# Exploring a nanobody interface with a Shewanella ABM domain

The target is an ABM domain-containing protein from Shewanella: MKITVFAQIKAHSGQSDALFNILKQLVSDTHTEAGCVEYTLHRSLDNANHFWMYEVWQSQAALDAHMASHHFNAFVVASEALVEKVEIHKSYAC

The starting binder is a nanobody: QVQLQESGGGLVQPGGSLRLSCAASGFTLSEYWMYWVRQAPEKGLEWVSTIADRTNNTYYKDSVKGRFTVSRDNAKNTLYLQMNSLKPEDAAQYYCARPEDGSFLLKYRGQGTQVTVSS

A model of the two together, with the target as the first chain:
């Protein structure tokens, strides 16, 4: 069953460009994953500090592999000082 | 109160073994992806291993794969890192970490435990 993820990622004030750069690298690395159906970075039109990641994974196992990948875990560590808030919502398309 | 307390660090010779413990309180450990991370002096934080929520699926940084084993004891609400064949490059302060609810941010970490590897 495919898993859809909506992630809102809010940068600390003054850190949004640095966060954008590492998010772009995360997108590039994530597209190499066989289980990745969609992984698209969005930036808010109303607040340049706010980002959304729209994700579709082939299965829960594919999402788990993403969460375990070196590039995701490296991103988690690199983003620690840049990110103020994250909200992750998992769903399925009906 | 979410709390994590690491222990089990120490001084070992190259090739030696250590078992780190992470006692968790204020939450059920099996409900979260749990992480081991480490930091050497004047270096950034580095991912070491991860254990998935509600399963025994485990994941490792390539340089520790085959030498380190992450596990948890749900009855004791405790996370472990068994470290075998230790190398000088493994010397660091080790932390267990839990993400904030609905997030990837590793908001919760303990004080850490020091691992020193010397000849």
């Amino acid at each position: 069953m495919k898993i859809t993820v909506f992630a809102q990622i809010k940068a600390h004030s003054g850190q949004s460009d640095a966060l954008f750069n590492i998010l772009k690298q995360l997108v590039s690395d994530t597209h190499t994953e066989a289980g990745c159906v969609e992984y698209t970075l969005h930036r808010s039109l109303d607040n340049a500090n706010h980002f959304w990641m729209y994700e579709v994974w082939q299965s829960q196992a594919a999402l788990d592999a993403h969460m375990a990948s070196h590039h995701f875990n490296a991103f988690v560590v690199a983003s620690e000082a840049l990110v103020e808030k994250v909200e992750i919502h998992k769903s399925y398309a009906c | 109160q979410v709390q994590l307390q690491e222990s089990g660090g120490g001084l070992v010779q190259p090739g030696g073994s250590l078992r780190l413990s992470c006692a968790a309180s204020g939450f059920t450990l099996s409900e979260y992806w749990m992480y081991w991370v480490r930091q050497a002096p004047e270096k950034g934080l580095e991912w070491v291993s991860t254990i998935a929520d509600r399963t025994n699926n485990t994941y490792y940084k390539d340089s520790v794969k085959g030498r380190f084993t992450v596990s948890r004891d749900n009855a004791k609400n405790t996370l472990y890192l068994q470290m075998n064949s230790l190398k000088p490059e493994d010397a660091a302060q080790y932390y267990c970490a839990r993400p904030e609810d609905g997030s990837f941010l590793l908001k919760y970490r303990g004080q850490g435990t020091q691992v020193t590897v010397s000849s």

Residues are numbered sequentially along each chain, not by an antibody scheme. Every structure and outcome here reflects a computed picture of the interface, with nothing measured at the bench.

The site combines a helical surface, spanning target Asp64 to Glu80, with strand residues including Ile9, Val86 and Ile88. The binder's CDR1 and CDR2 loops and its framework meet the helical part, while its CDR3 loop reaches across to the strands.

## Trial 1: p.Leu105Ala

Binder Leu105, in CDR3, rests against target Val83, Lys85 and Val86. What happens when it shrinks to alanine?

Computed binding stays about the same, so the starting design remains the running best. Ala105 touches only Val86, and the backbone hydrogen bond from binder Gly102 to target Ile88 disappears. Other binder residues gain contacts with target Val76 and Val77, which may compensate.

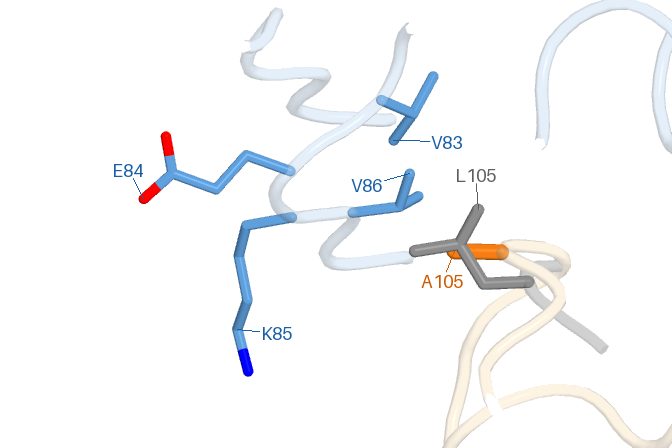
The p.Leu105Ala mutation, with the old side chain gray, the new one orange, and target Val83, Glu84, Lys85 and Val86 blue. These views use one predicted model apiece and draw its polar contacts as dashes; the description keeps to bonds found in a majority of the models.

## Trial 2: p.Ser103Trp

In CDR3, binder Ser103 touches target Val86. How does a much larger tryptophan fare there?

It is predicted to bind worse. Trp103 reaches target Met67, Phe72 and Ile88, but binder Gly102 loses its backbone hydrogen bond to Ile88. The bulky ring may gain its contacts by displacing the loop.

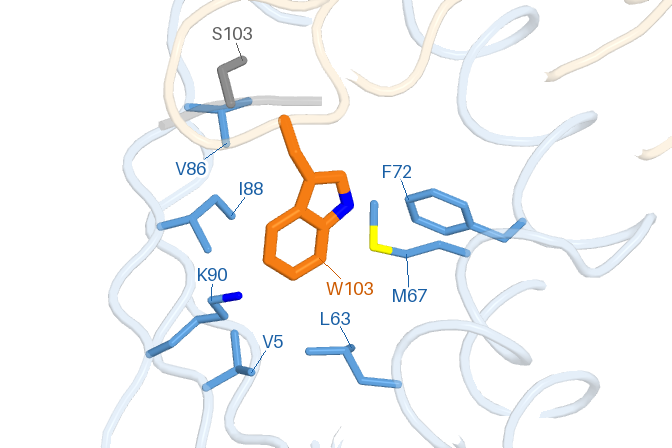
The p.Ser103Trp mutation among target Met67, Phe72, Val86 and Ile88.

## Trial 3: p.Phe104Ile

Binder Phe104, also in CDR3, nestles among target Ile9, Phe72, Phe75, Val76, Val86 and Ile88. What does this hydrophobic pocket make of isoleucine?

The mutation is disfavored by the calculation. Ile104 loses touch with Ile9 and Ile88, although binder Ser103 gains a hydrogen bond to the target's Val86 backbone. The shorter, branched side chain probably fills the pocket less completely.

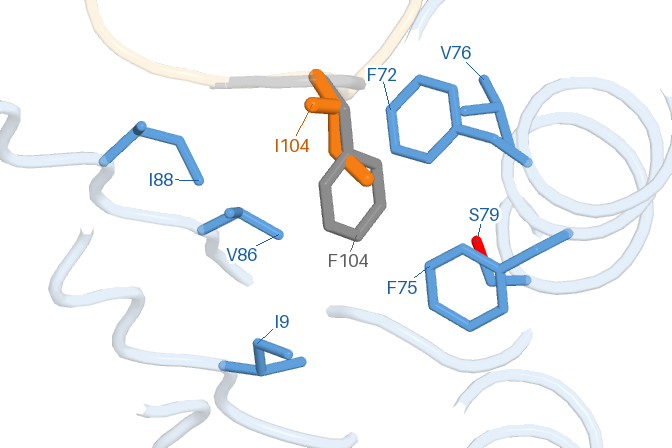
The p.Phe104Ile mutation with target Ile9, Phe72, Phe75 and Ile88.

## Trial 4: p.Phe104Trp

And if binder Phe104, which spans that pocket from target Val76 to Ile9, becomes tryptophan?

The prediction is about level, and phenylalanine stays. Trp104 touches the same target residues, while binder Leu45 loses contact with target Val77. The pocket seems to accept a larger aromatic ring without rewarding it.

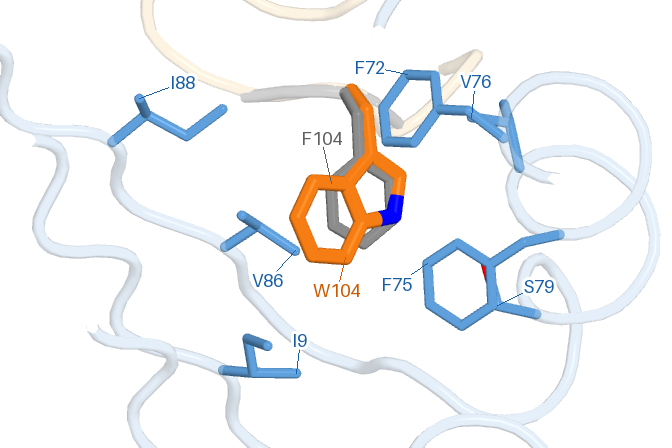
The p.Phe104Trp mutation with target Ile9, Phe75, Val76 and Val86.

## Trial 5: p.Gly102Asn

Binder Gly102 ties CDR3 to target Ile88 through a hydrogen bond between their backbones. What follows from giving it an asparagine side chain?

Computed binding goes up, and Asn102 joins the running best. It makes the same backbone bond and nothing new, so the contacts do not explain the gain. One possibility is that replacing flexible glycine steadies the loop against the strand.

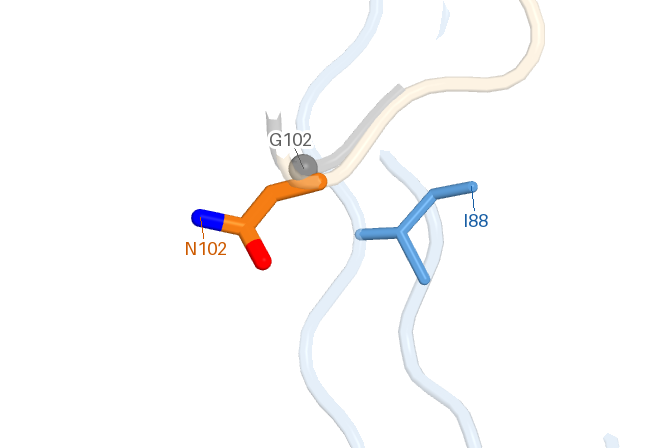
The p.Gly102Asn mutation beside target Ile88.

## Trial 6: p.Asp53Pro

Binder Asp53, in CDR2, makes no lasting contact with the target. Does changing it to proline matter?

This design comes out ahead in the prediction, and Pro53 is carried forward. Proline also stays clear of the target, but binder Tyr35 now hydrogen bonds to target Asn73 and leans on Val76. The effect is presumably indirect, perhaps because removing the aspartate lets neighboring loops settle differently.

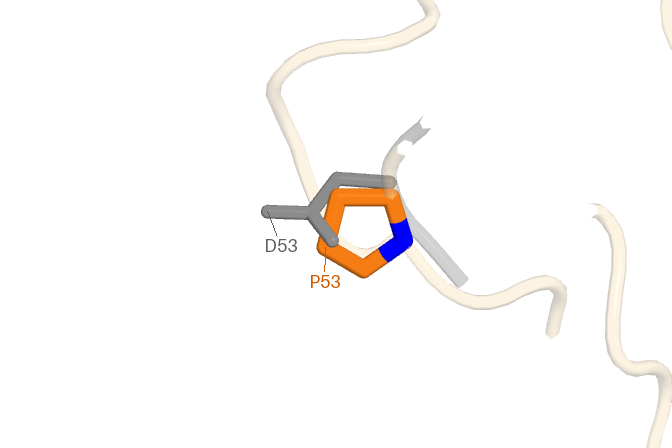
The p.Asp53Pro mutation, with no target residue near enough to draw.

## Trial 7: p.Phe104Val

In the running best, binder Phe104 contacts target Ile9, Phe75, Val76 and Val86. How does valine compare?

It is expected to be a far weaker binder. Val104 reaches only target Phe72 and Val76, while binder Ser103 adds a hydrogen bond to the target's Val86 backbone. Valine is hydrophobic, but probably leaves much of the ring's space empty.

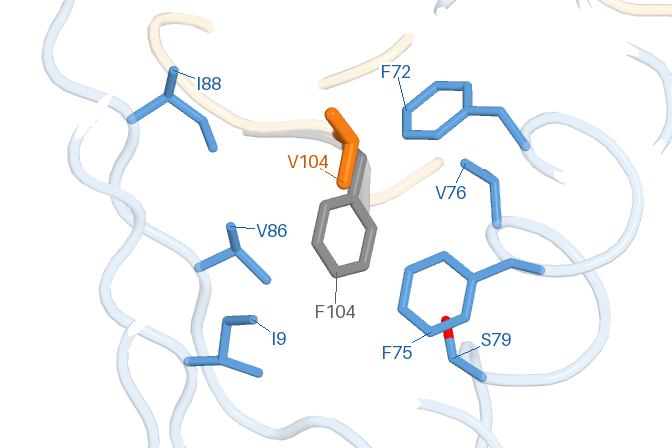
The p.Phe104Val mutation with target Ile9, Phe72, Phe75 and Val76.

## Trial 8: p.Thr50Gly

Binder Thr50, in CDR2, forms a hydrogen bond with target Asn73. What is the effect of putting glycine here?

Computed binding goes down. Gly50 has no stable target contact, binder Tyr35 loses its bond to target Asn73 and its contact with Val76, and binder Trp47 parts from target Val77. Threonine may both engage the helix and support the side chains around it.

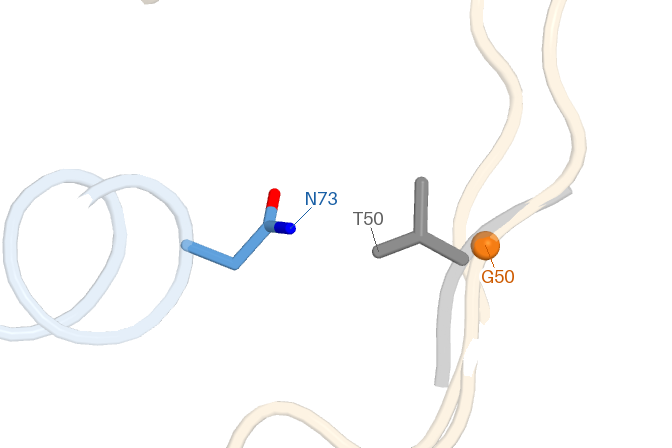
The p.Thr50Gly mutation beside target Asn73.

## Trial 9: p.Tyr35Phe

Binder Tyr35, in CDR1, hydrogen bonds to target Asn73 and lies against both it and Val76. What happens with phenylalanine, the same ring without the hydroxyl?

The variant comes out behind in the prediction. Phe35 only grazes Asn73, and the hydrogen bond and Val76 contact are gone. The hydroxyl likely supplies the reach and polarity to meet this part of the helix.

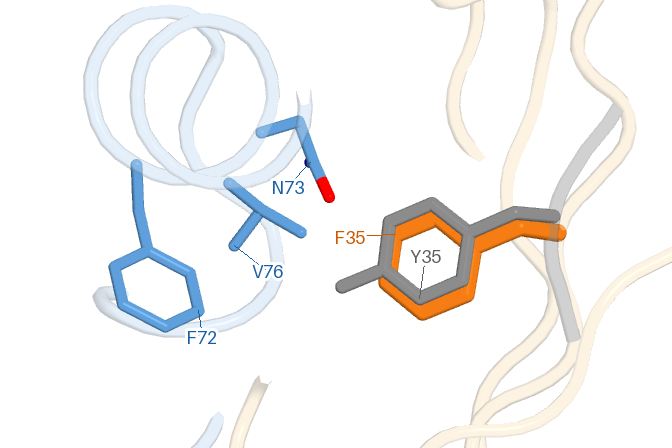
The p.Tyr35Phe mutation near target Phe72, Asn73 and Val76.

## Trial 10: p.Phe104Leu

Leucine branches at the same carbon as phenylalanine. How does it do in place of binder Phe104, against target Ile9, Phe75, Val76 and Val86?

The calculation strongly disfavors it. Leu104 touches target Phe72, Phe75, Val76 and Val86 but misses Ile9, and binder Ser103 again bonds to the Val86 backbone. Similar neighbors apparently cannot make up for the length and flat face of an aromatic ring.

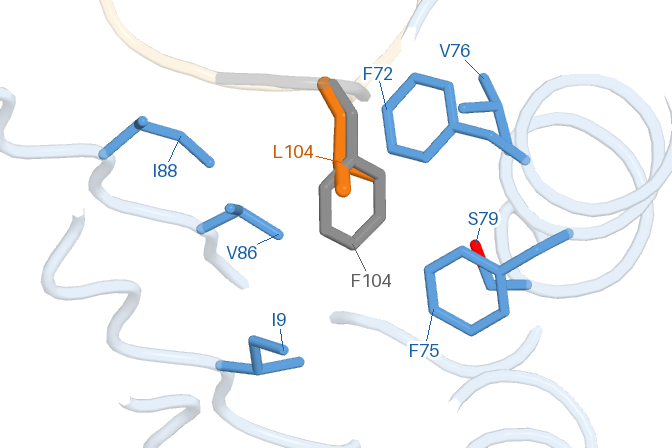
The p.Phe104Leu mutation with target Ile9, Phe72, Phe75 and Val86.

## Trial 11: p.Trp33Ile

In CDR1, binder Trp33 covers target Asp64, Met67 and Ala68. Where does a change to isoleucine leave the design?

It is predicted to bind worse than the running best. Ile33 keeps no consistent contact with the target, which suggests that it takes something as broad as the indole ring to bridge to this helix.

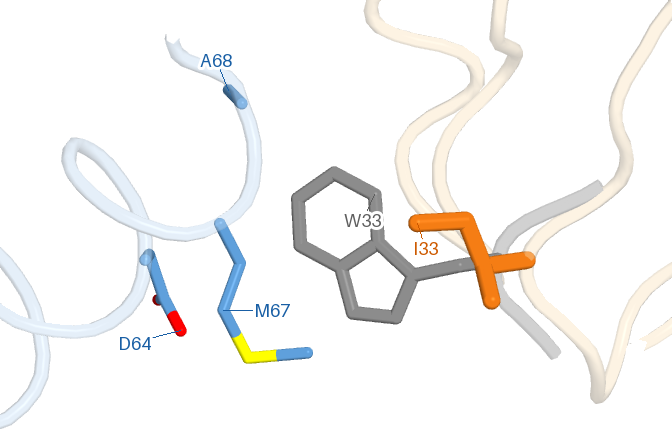
The p.Trp33Ile mutation with target Asp64, Met67 and Ala68.

## Trial 12: p.Arg54His

Binder Arg54, in CDR2, has no regular partner on the target. What comes of exchanging it for a shorter, mostly neutral histidine?

Predicted binding hardly moves, and arginine is retained. His54 finds no partner either, so length and charge here seem to matter little to the interface.

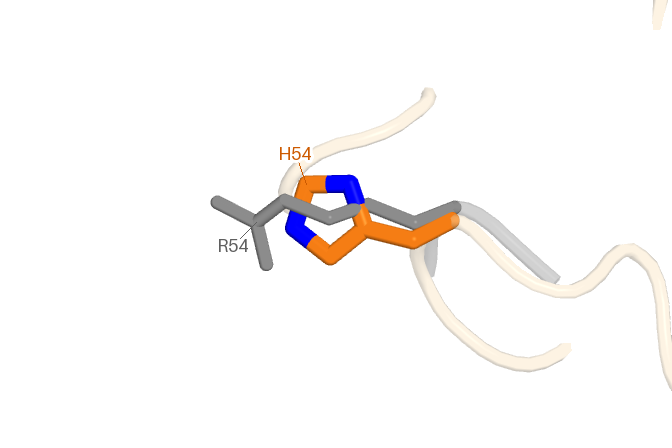
The p.Arg54His mutation, with no target residue close enough to show.

## Trial 13: p.Ser103Ile

Binder Ser103 sits against hydrophobic target Val86. What does the calculation say about isoleucine in its place?

Computed binding goes down sharply. Ile103 touches target Val86 and Ile88, and binder Phe104 gains contacts too. However, binder Asn102 loses its backbone bond to Ile88, and binder Leu105 leaves target Lys85 and Val86. As with tryptophan, extra bulk probably disturbs how CDR3 lies along the strand.

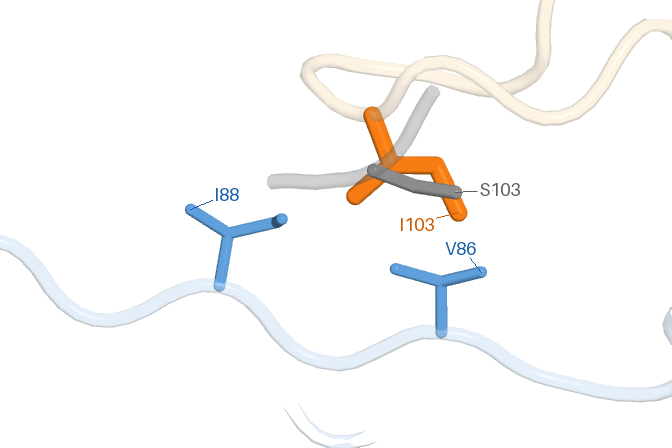
The p.Ser103Ile mutation beside target Val86 and Ile88.

## Trial 14: p.Phe104Ile

With Asn102 and Pro53 now in the binder, its Phe104 rests on target Ile9, Phe75, Val76 and Val86. How does isoleucine fare in this setting?

It comes out far behind in the prediction. Ile104 trades target Ile9 for Phe72, and the bond from binder Ser103 to the target's Val86 backbone reappears. Valine, leucine and isoleucine all miss Ile9, whereas both aromatic residues reach it, suggesting that filling the pocket is what counts.

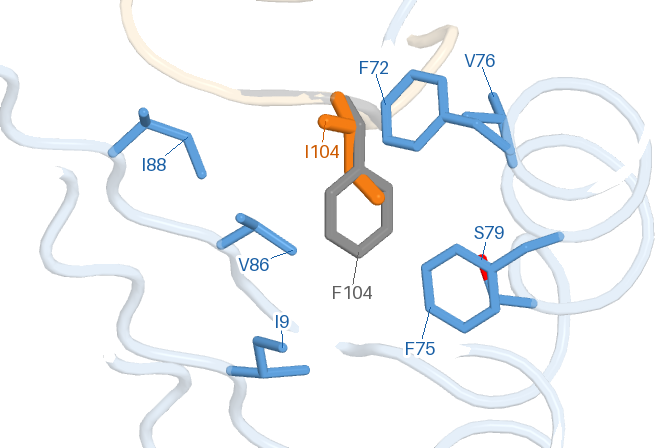
The p.Phe104Ile mutation with target Ile9, Phe72, Val76 and Val86.

## Trial 15: p.Thr55Ser

Binder Thr55, in CDR2, makes no persistent target contact. Does removing a methyl group to give serine have an effect?

The calculation finds little to choose between them, so threonine stays. Ser55 also remains off the interface, where such a modest change probably has little to disturb.

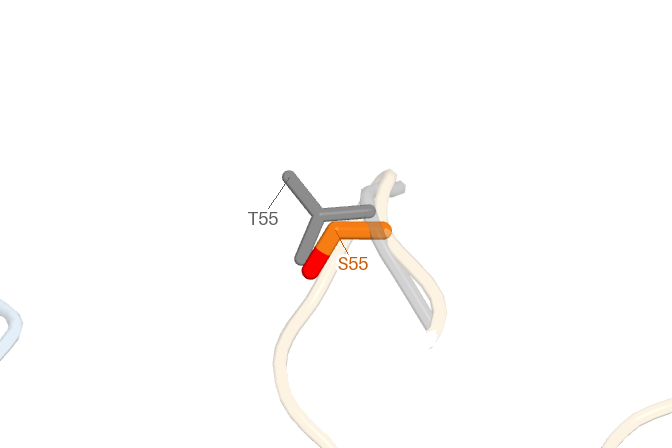
The p.Thr55Ser mutation, with the target too distant to draw.

## Trial 16: p.Ala52Lys

Binder Ala52 is another CDR2 residue without a steady hold on the target. What happens when it becomes lysine?

The result is expected to be a stronger binder and becomes the running best. Lys52 lies against target Asp64 and forms a salt bridge with it. The likely reason for the gain is that a long, positive side chain reaches a carboxylate that alanine cannot.

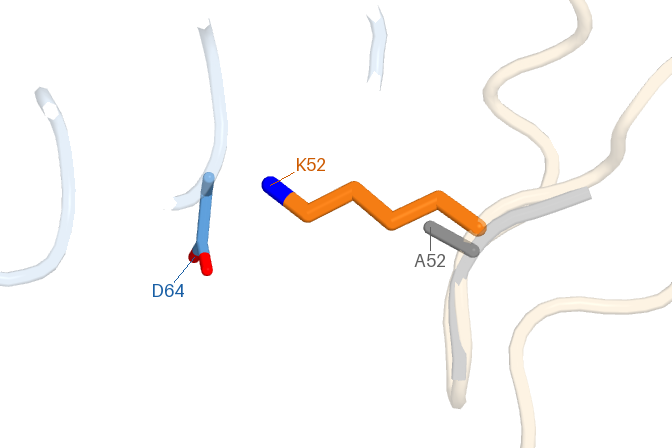
The p.Ala52Lys mutation beside target Asp64.

## Trial 17: p.Leu105Asp

Binder Leu105 now touches only target Val83. How does this CDR3 position respond to a negatively charged aspartate?

Computed binding is essentially unchanged, and leucine is kept. Asp105 contacts target Val83 and Val86, binder Phe104 picks up target Phe72, and binder Arg109 loses its salt bridge to target Glu80. Since alanine is also tolerated, position 105 seems to depend little on hydrophobic bulk.

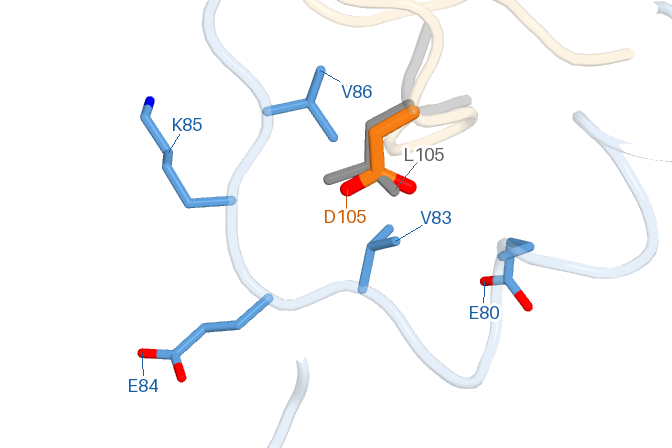
The p.Leu105Asp mutation near target Glu80, Val83, Lys85 and Val86.

## Trial 18: p.Tyr59Trp

In CDR2, binder Tyr59 leans on target Ala68. What difference does the larger ring of tryptophan make?

The calculation disfavors the mutation. Trp59 still touches Ala68, but binder Tyr35 loses both its hydrogen bond and its packing with target Asn73. The larger ring may shift the fit along the helix, though the contacts alone do not establish the cause.

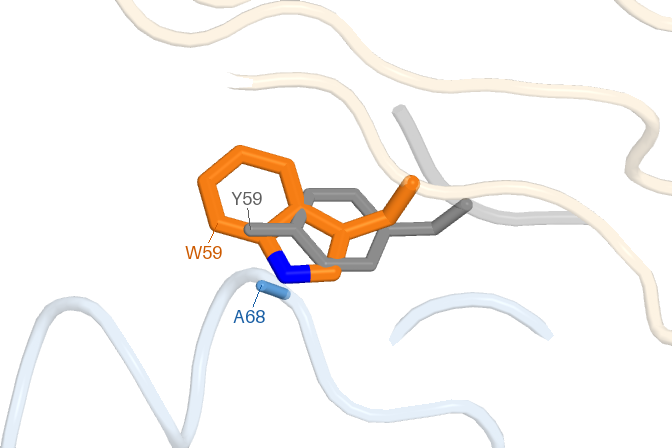
The p.Tyr59Trp mutation beside target Ala68.

## Trial 19: p.Pro53Ser

Binder Pro53 constrains the CDR2 backbone without any sustained target contact. What if it becomes a more flexible serine?

The two designs are about even in the prediction, and proline stays. Ser53 is likewise clear of the target, hinting that the earlier gain owes more to removing aspartate than to proline's rigidity. Binder Tyr35 loses its bond and packing with target Asn73 here too, so that loss need not lower predicted binding.

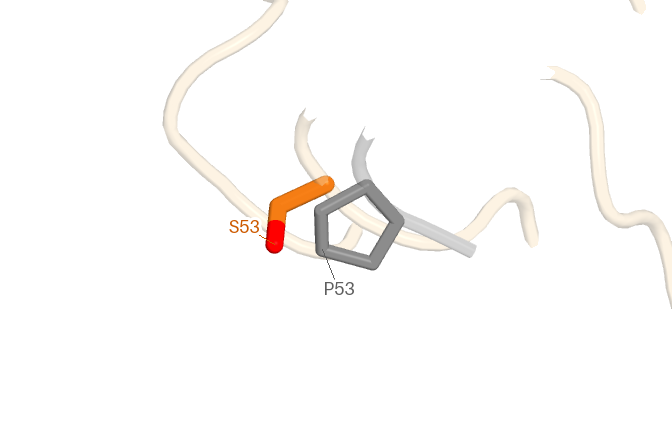
The p.Pro53Ser mutation, with no target residue within drawing range.

## The resulting design

The overall best carries p.Ala52Lys, p.Asp53Pro and p.Gly102Asn: QVQLQESGGGLVQPGGSLRLSCAASGFTLSEYWMYWVRQAPEKGLEWVSTIKPRTNNTYYKDSVKGRFTVSRDNAKNTLYLQMNSLKPEDAAQYYCARPEDNSFLLKYRGQGTQVTVSS

It is predicted to bind far better than the starting design, and its interface is modelled with confidence.

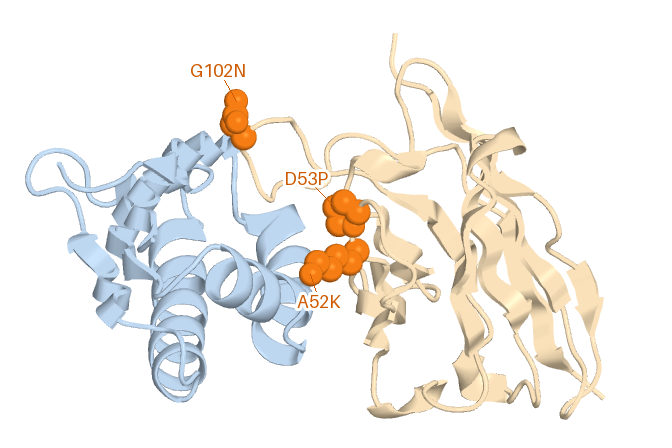
The whole final complex, with the target pale blue, the binder pale orange, and side chains that differ from the start as orange spheres.

## What this target wants from a binder

Above all, the predictions favor a large aromatic residue at binder position 104, either phenylalanine or tryptophan, filling the pocket around target Ile9, Phe75, Val76 and Val86. Beside it, they favor a small serine at 103 and asparagine over glycine at 102, whose backbone pairs with target Ile88.

Along the helical surface, they favor binder Trp33 over target Met67 and Ala68, a positive lysine at binder position 52 opposite target Asp64, and the hydroxyl-bearing binder residues Tyr35 and Thr50 near target Asn73. Binder position 53 does well with proline or serine in place of aspartate, while positions 54, 55 and 105 tolerate the substitutions tried.

In the binder, the predictions argue against aliphatic residues at 104, bulk at 103, tryptophan for tyrosine at 59, and trimming the side chains at 33, 35 or 50. Added contacts alone do not earn their favor, and seem to help only when the surrounding loop keeps its fit.